Scientist: The target is an RNA-binding protein from an unclassified Burkholderia: MLLLQPVEDTVSDEDIQGFLSRYGFPPFVSIERMAGAGIRPAVLLGFHDLQPEALRTLQARIHHVFWNGHTIDAITVQHAWLSDYRDALS

The starting antibody Fv, numbered sequentially along each chain, is: VH: EVQLQQSGVELVRAGSSVKMSCKASGYIFTNSFNNWVKQRPGQGLEWIGYNYLKTGTPTYNEKFKGKTTLTVDKSSNTAYMQLRSLTSEDSAVYFCARLVTYGYGTQYAYWGQGTTLTVSS VL: DIQMTQIPSSLSASLGDRVSISCRASQDIVDTLNWYQQKPDGTIKLLIYFAKKLASGVPSRFSGSGSGTDYSLTISNLEQEDIATYFCQQNRGNPDTFGGGTKLEIK

A model of the two together, with the target as the first chain:
Amino acid sequence: MLLLQPVEDTVSDEDIQGFLSRYGFPPFVSIERMAGAGIRPAVLLGFHDLQPEALRTLQARIHHVFWNGHTIDAITVQHAWLSDYRDALS
Amino acid sequence: EVQLQQSGVELVRAGSSVKMSCKASGYIFTNSFNNWVKQRPGQGLEWIGYNYLKTGTPTYNEKFKGKTTLTVDKSSNTAYMQLRSLTSEDSAVYFCARLVTYGYGTQYAYWGQGTTLTVSS
Amino acid sequence: DIQMTQIPSSLSASLGDRVSISCRASQDIVDTLNWYQQKPDGTIKLLIYFAKKLASGVPSRFSGSGSGTDYSLTISNLEQEDIATYFCQQNRGNPDTFGGGTKLEIK
């Protein structure tokens, strides 16, 4: 799974796909938008058949890239971390 | 067989505007980027910007943002670049290039033949 | 802007030679680097993308290497058709920027 932030809710799913494809990502198959109580909106992206090593290579290409008015943080996340992260937001 | 056909040679007066085109034939790719590149004699290549063809969304080199407008007509698979307030510094060959990404990052690039713009004083 | 420094600016070599062209970025571009060939008639094609991946239809005598800020294009076993100007391009930062080019001639 890949977390991107900040990604404002006005940014379309297609524009996110376009940005990622430019850096070699396959299309994501799931997207969850996380408003974070208004602090830094984020998106959580899932990919089909993307090996963890390949995901880390792709993440390195986009981490700290300036896109759509922001410097993007890209974080590879595990399912267990997501549960803790979501609990902290609630 | 994919081809990018650019519009013909332009000779225009300083202060005017010009709009040039880049039409793709032989394919329709929505997950692709139509880039524009300037090449002046004795200078290298300068990236102007692109449109993401799926959404039409433009991205500009800040240097060209006040000079150019990049648009796409999806129905005709044609990208356009308008240059305004022309000066002799705008005289160059302008290329369009489409970058297409498949699968896990396999990339193809298709380049147009270039459009020569000459701005007369 | 990420500045791309490309050396040499011109290069003269013999058929069958092995040559290398260097590009250095002013900051880490994390392999987001392309190599292009511009023939004397002005036509341009992609040779290498993501620093090392060979584009479709490009002969295997072309290869890319490097990481971080330092990248190279190597052409092995030079052929007459390799007479061209070669450009690197980074596309990690906005704006995309090109190296100054390397004009290759066969003597």
């Amino acid at each position: 799974m890949l977390l991107l932030q900040p990604v404002e809710d006005t940014v379309s799913d297609e524009d996110i796909q376009g940005f990622l494809s430019r850096y070699g990502f396959p299309p994501f198959v799931s997207i969850e938008r996380m408003a974070g109580a208004g602090i830094r909106p984020a998106v959580l992206l899932g990919f089909h058949d993307l090996q963890p090593e390949a995901l880390r290579t792709l993440q390195a290409r986009i981490h700290h890239v300036f896109w759509n008015g922001h410097t993007i943080d890209a974080i590879t996340v595990q399912h267990a971390w997501l549960s803790d992260y979501r609990d902290a937001l609630s | 067989e994919v081809q990018l056909q650019q519009s013909g040679v332009e000779l225009v007066r300083a202060g005017s505007s010009v709009k040039m085109s880049c039409k793709a034939s032989g394919y329709i790719f929505t997950n692709s980027f139509n880039n524009w590149v300037k090449q002046r004699p004795g200078q290298g290549l300068e990236w102007i910007g692109y449109n993401y063809l799926k959404t039409g969304t433009p991205t500009y080199n800040e240097k060209f943002k006040g000079k150019t407008t990049l648009t796409v007509d999806k129905s005709s698979n044609t990208a356009y670049m308008q240059l305004r307030s022309l000066t002799s510094e705008d005289s160059a060959v302008y290329f369009c290039a489409r970058l297409v990404t498949y699968g896990y990052g396999t990339q193809y690039a298709y380049w147009g033949q270039g459009t020569t713009l000459t701005v007369s004083s | 802007d990420i500045q791309m420094t490309q050396i040499p600016s011109s290069l003269s070599a013999s058929l069958g030679d092995r040559v290398s062209i260097s590009c250095r970025a002013s900051q880490d571009i994390v392999d987001t680097l392309n190599w292009y060939q511009q023939k004397p008639d002005g036509t341009i094609k992609l040779l290498i993308y993501f620093a090392k991946k060979l584009a479709s239809g490009v002969p295997s005598r072309f290869s890319g290497s490097g990481s971080g800020t330092d990248y190279s294009l190597t052409i092995s076993n030079l052929e007459q058709e390799d007479i061209a100007t070669y450009f690197c391009q980074q596309n990690r930062g906005n704006p995309d920027t090109f190296g100054g080019g390397t004009k290759l001639e066969i003597k």

Colleague: All structures and effects on binding here are computational calls from a model's assessment of the interface, not measurements.

Scientist: What does VH phenylalanine 33 to aspartate do?

Colleague: It makes a poorer predicted binder. In the starting design, this CDR-H1 ring rests against Gly18 and Arg22 on a target helix. The mutant cannot be placed reliably, but a small, charged side chain probably covers that surface less well.

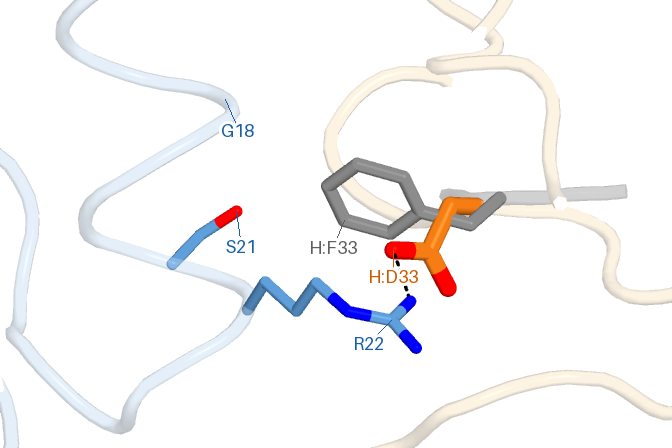
VH phenylalanine 33 to aspartate is shown near target Gly18, Ser21 and Arg22, with the old side chain gray, the new one orange and the target blue. Dashes in these pictures mark polar contacts in a single prediction; only those that persist from model to model count as bonds in the text.

Scientist: And VH threonine 57 to histidine with VL arginine 92 to methionine?

Colleague: That mutant underperforms badly in silico. VH Thr57 hydrogen-bonds to target Asp15. VL Arg92, in CDR-L3, bonds to target Tyr23 through its own backbone, bonds to the target backbone at Arg61 and His63, and touches Val65. Methionine lacks arginine's side-chain donors, though with two mutations and an uncertain pose, the cause stays open.

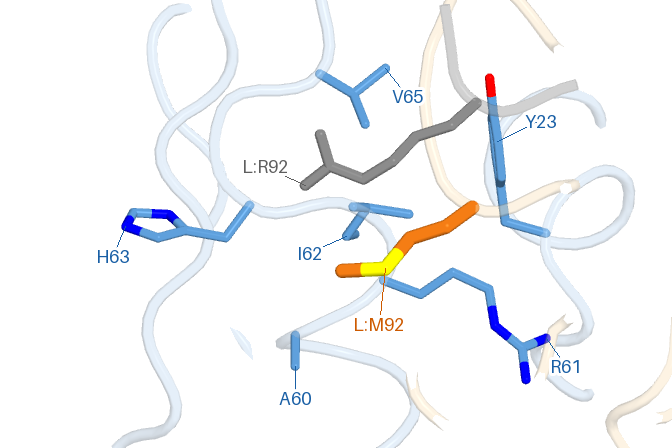
VL arginine 92 to methionine is shown with target Tyr23, Arg61, His63 and Val65.

Scientist: What about VH phenylalanine 33 to serine plus VH tyrosine 50 to arginine?

Colleague: The result is a far poorer predicted binder. Both original rings lie against target Arg22. No dependable pose emerges, but removing them and bringing a positive charge near that arginine plausibly hurts.

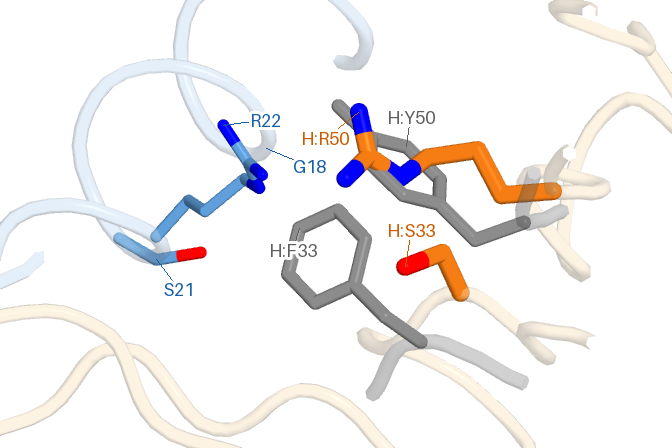
VH phenylalanine 33 to serine and tyrosine 50 to arginine are overlaid on the earlier pose near target Gly18, Ser21 and Arg22.

Scientist: Suppose the only mutation is VL arginine 92 to phenylalanine?

Colleague: In silico, it underperforms by a wide margin. Its placement is unresolved, but phenylalanine, like methionine, cannot donate side-chain hydrogen bonds to the target backbone around Arg61 and His63. Hydrophobic bulk seems to be no substitute.

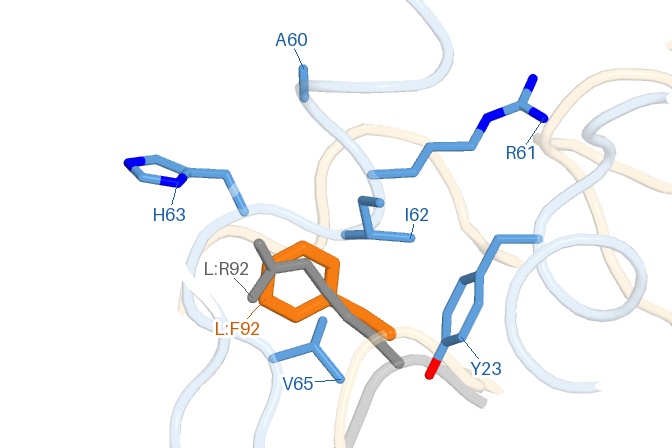
VL arginine 92 to phenylalanine is overlaid on the earlier pose near target Tyr23, Arg61, His63 and Val65.

Scientist: How about VH asparagine 31 to arginine with VH tyrosine 104 to arginine?

Colleague: Together they give a poorer predicted binder. VH Asn31 only grazes target Ser21, whereas Tyr104 in CDR-H3 contacts target Pro26, Asp49 and Leu50 and hydrogen-bonds to the backbone of His48 and Asp49. A charge may suit that partly hydrophobic patch poorly, but the pose is uncertain and neither mutation is isolated.

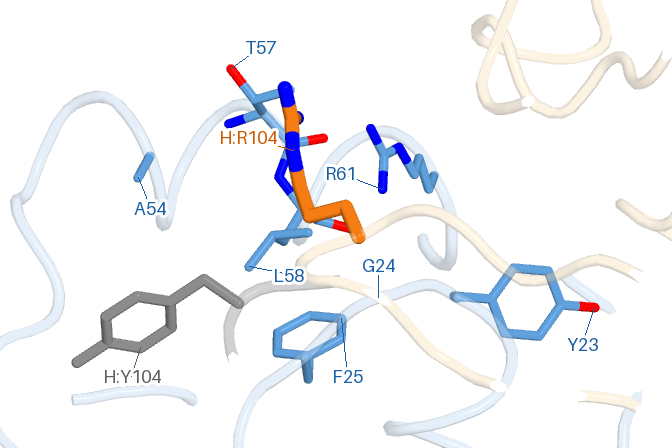
VH tyrosine 104 to arginine is overlaid on the earlier pose near target Phe25, Ala54, Leu58 and Arg61.

Scientist: And VH asparagine 34 to methionine?

Colleague: It underperforms in silico. This CDR-H1 asparagine has no consistent contact with the target, and the mutant has no trustworthy pose, so contacts do not explain the result.

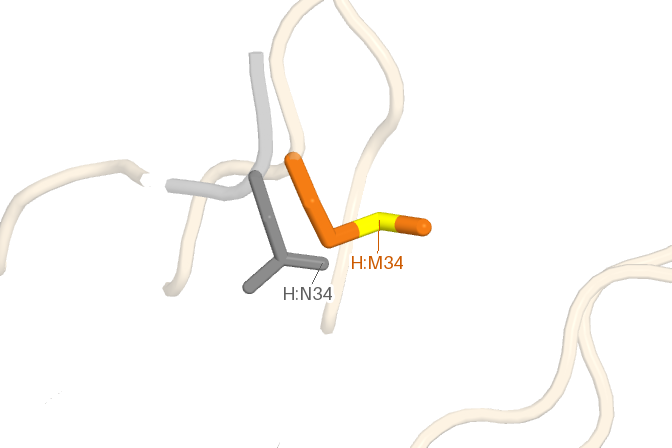
VH asparagine 34 to methionine is shown, with no target residue close enough to draw.

Scientist: What happens with VH tyrosine 50 to glutamate and VH glycine 103 to glutamine?

Colleague: The mutant is a poorer predicted binder. VH Glu50 forms a salt bridge with target Arg22 in place of the ring's packing. VH Gln103 leans on target Pro26, which glycine hardly reached, but VH Tyr104 loses its contact with that proline. The new interactions apparently do not repay the old.

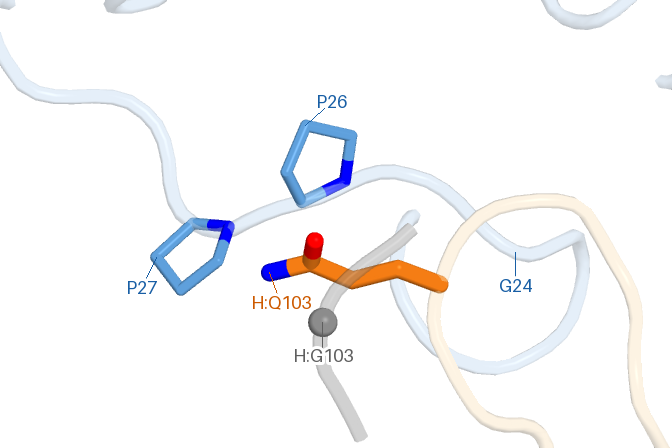
VH glycine 103 to glutamine is shown beside target Gly24, Pro26 and Pro27.

Scientist: What about VH glycine 105 to aspartate?

Colleague: This is a better predicted binder and becomes the running best. The CDR-H3 position keeps its backbone-to-backbone hydrogen bond with target Gly24 and adds a salt bridge to target Arg61. VH Tyr104 gains packing on target Ala54 and Leu58, and the positive VL Lys53 no longer sits close to Arg61. The aspartate probably helps by supplying a complementary charge without sacrificing an existing side chain.

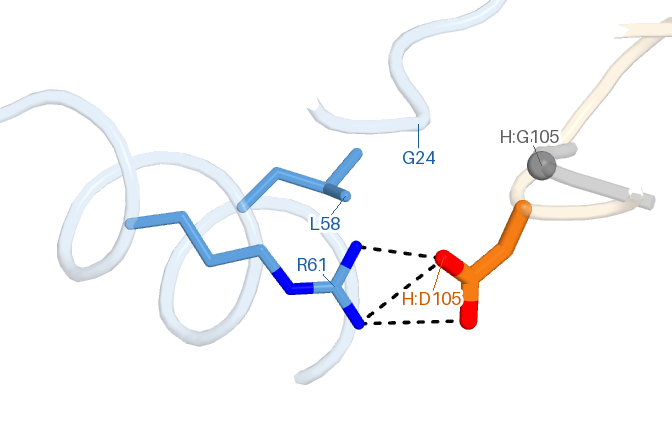
VH glycine 105 to aspartate is shown with target Gly24, Leu58 and Arg61.

Scientist: With that carried forward, how does VH threonine 55 to asparagine with VL phenylalanine 50 to aspartate fare?

Colleague: It underperforms the running best in silico. VH position 55 trades a hydrogen bond to target Asp15 for contact with Glu14. VL Asp50, in CDR-L2, makes a salt bridge to target Arg61, but the ring's packing against Tyr23, Gly24 and Arg61 is gone. VH Asp105 also loses its backbone bond, and VL Lys53 is near Arg61 again.

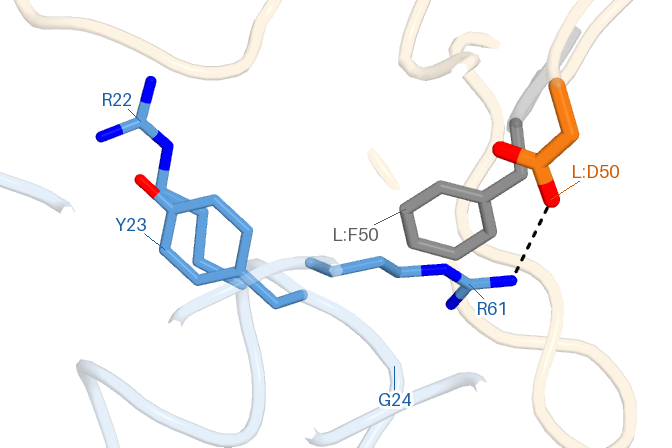
VL phenylalanine 50 to aspartate is shown with target Arg22, Tyr23, Gly24 and Arg61.

Scientist: And VH phenylalanine 33 to glutamate with VL phenylalanine 50 to asparagine?

Colleague: That pair yields a poorer predicted binder. VH Glu33 still lies against target Arg22 and adds a salt bridge, but loses Gly18. VL Asn50 scarcely reaches target Arg61, and VH Asp105 again loses its backbone bond. Ring coverage may matter more here than charge pairing.

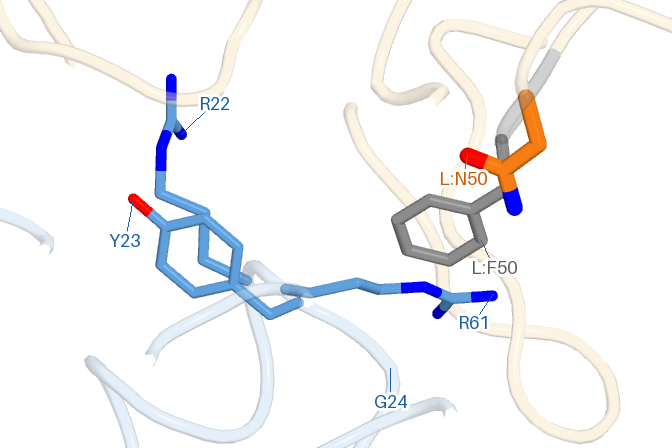
VL phenylalanine 50 to asparagine is shown with target Arg22, Tyr23, Gly24 and Arg61.

Scientist: What does VH tyrosine 52 to leucine do?

Colleague: Predicted binding is essentially unchanged, so the running best stays. Both side chains at this CDR-H2 position cover target Gly18. Glycine leaves the helix surface exposed, and hydrophobic bulk seems sufficient there, aromatic or not.

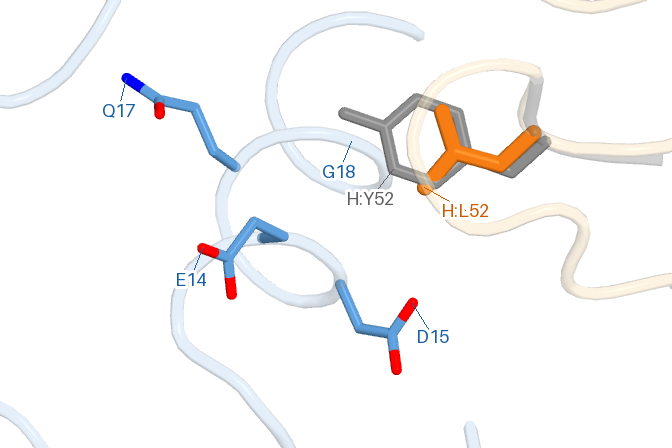
VH tyrosine 52 to leucine is shown near target Glu14, Asp15, Gln17 and Gly18.

Scientist: How about VH isoleucine 28 to threonine with VL threonine 32 to valine?

Colleague: This mutant outperforms the running best in silico and replaces it. VH position 28 has no lasting target contact either way. In CDR-L1, Val32 packs against target Tyr23 and Arg61 as threonine did, and VL Arg92 gains packing on Tyr23. Swapping a hydroxyl for a methyl may suit that tyrosine ring, though neither mutation can be credited alone.

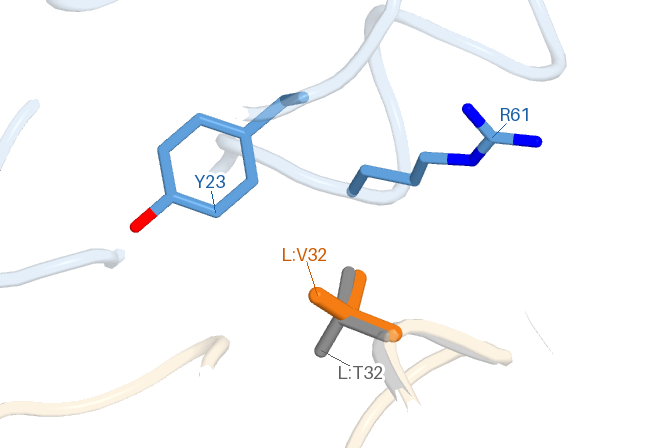
VL threonine 32 to valine is shown with target Tyr23 and Arg61.

Scientist: Keeping both, what about VH glutamine 107 to arginine?

Colleague: The mutant is a poorer predicted binder. Either residue at this CDR-H3 position hydrogen-bonds to the backbone of target Arg22, but VH Thr101 loses its packing on target Ser21, as does VL Arg92 on target Tyr23. The longer, positive side chain may unsettle this arginine-rich area.

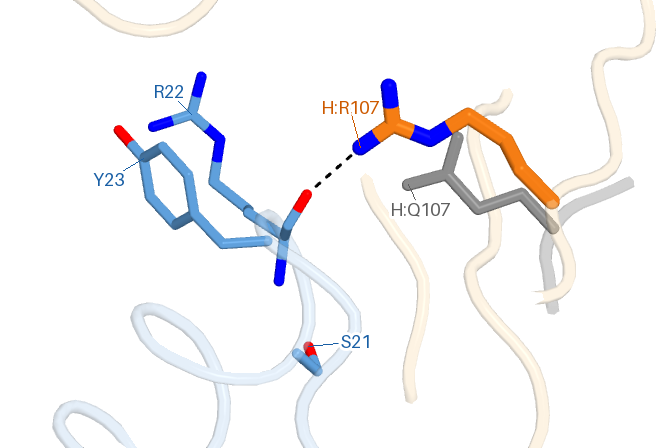
VH glutamine 107 to arginine is shown with target Ser21, Arg22 and Tyr23.

Scientist: And VH glutamine 107 to arginine together with VH tyrosine 104 to phenylalanine?

Colleague: This also underperforms in silico. VH Phe104 keeps target Leu50, Ala54 and Leu58 but loses Pro26. VH Arg107 retains the backbone bond, and VL Arg92 again loses its packing on target Tyr23. Since Arg107 is unfavorable alone, this says little about the tyrosine's hydroxyl.

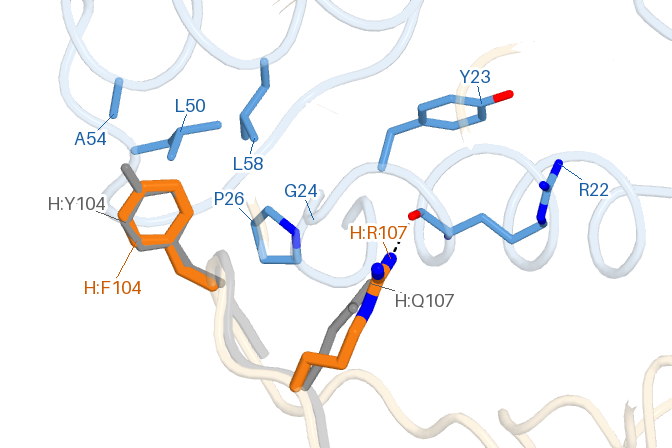
VH tyrosine 104 to phenylalanine and glutamine 107 to arginine are shown with target Arg22, Pro26, Leu50, Ala54 and Leu58.

Scientist: What about VL asparagine 91 to phenylalanine?

Colleague: It comes out about level in silico, and the running best stands. The CDR-L3 ring packs against target Arg22 and Tyr23, and the position's backbone bond moves from Arg22 to Tyr23. However, VH Tyr50 and Gln107 lose hydrogen bonds to target Arg22, and VL Arg92 loses its bond to Tyr23. Gains and losses seem to cancel.

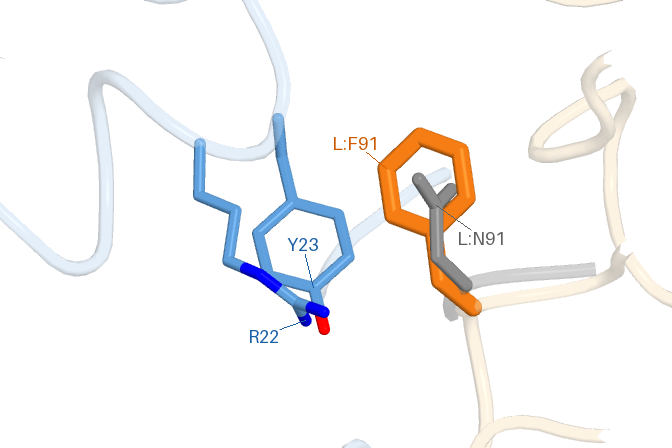
VL asparagine 91 to phenylalanine is shown with target Arg22 and Tyr23.

Scientist: And VH tyrosine 52 to aspartate with VL phenylalanine 50 to glycine?

Colleague: That is a much poorer predicted binder. VH Asp52 only brushes target Gly18, and VL Gly50 gives up the contacts with target Tyr23, Gly24 and Arg61. The pose shifts, and the hydrogen bonds from VH Tyr50 to target Arg22 and from VH Asp105 to target Gly24 disappear. Removing two packing side chains probably leaves too little support.

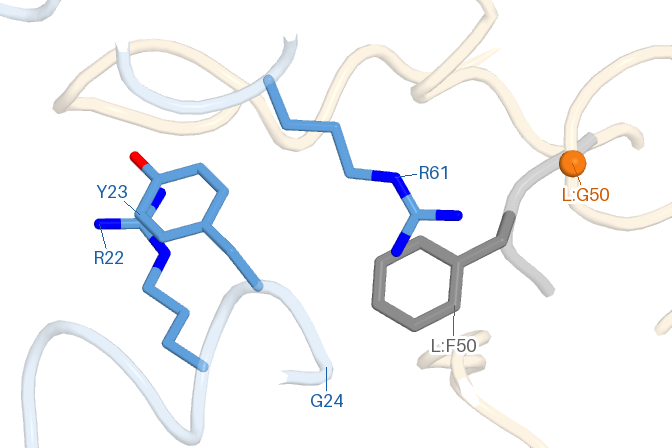
VL phenylalanine 50 to glycine is shown with target Arg22, Tyr23, Gly24 and Arg61.

Scientist: Which design is best overall?

Colleague: The one combining VH glycine 105 to aspartate, VH isoleucine 28 to threonine and VL threonine 32 to valine. It is a far better predicted binder than the start, with a moderately confident modelled interface. Its sequence is: VH: EVQLQQSGVELVRAGSSVKMSCKASGYTFTNSFNNWVKQRPGQGLEWIGYNYLKTGTPTYNEKFKGKTTLTVDKSSNTAYMQLRSLTSEDSAVYFCARLVTYGYDTQYAYWGQGTTLTVSS VL: DIQMTQIPSSLSASLGDRVSISCRASQDIVDVLNWYQQKPDGTIKLLIYFAKKLASGVPSRFSGSGSGTDYSLTISNLEQEDIATYFCQQNRGNPDTFGGGTKLEIK

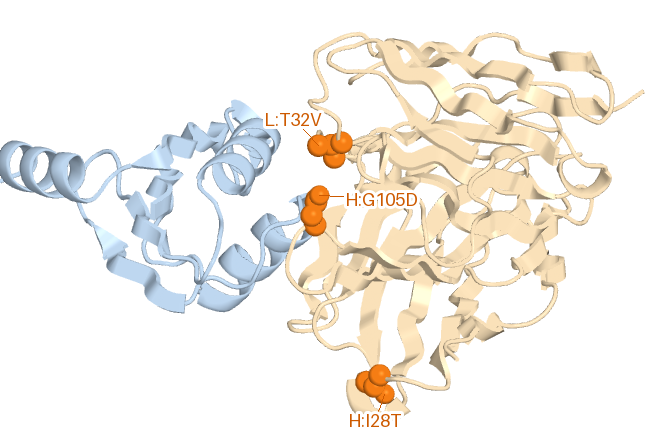
The whole final complex is shown with the target pale blue, the binder pale orange and the mutated side chains as orange spheres.

Scientist: So what does this target want from a binder?

Colleague: The predictions favor surrounding target Arg22 and Arg61 with both packing and a negative charge. Arg22 takes rings at VH 33 and 50, a salt bridge from VL Asp96 and a backbone bond from VH Gln107. Arg61 takes VH Asp105, while VL Phe50 and Val32 pack against it and target Tyr23. VL Arg92 supplies hydrogen bonds to the target backbone around His63, VH Tyr104 covers target Pro26, Leu50, Ala54 and Leu58, and VH 52 can be tyrosine or leucine over target Gly18.

They disfavor a hydrophobic replacement at VL 92, arginine at VH 107 and methionine at VH 34. Every mutant that trades an interface ring for a charged or small residue is a poorer predicted binder, even when it gains a salt bridge, although most of those carry a second mutation.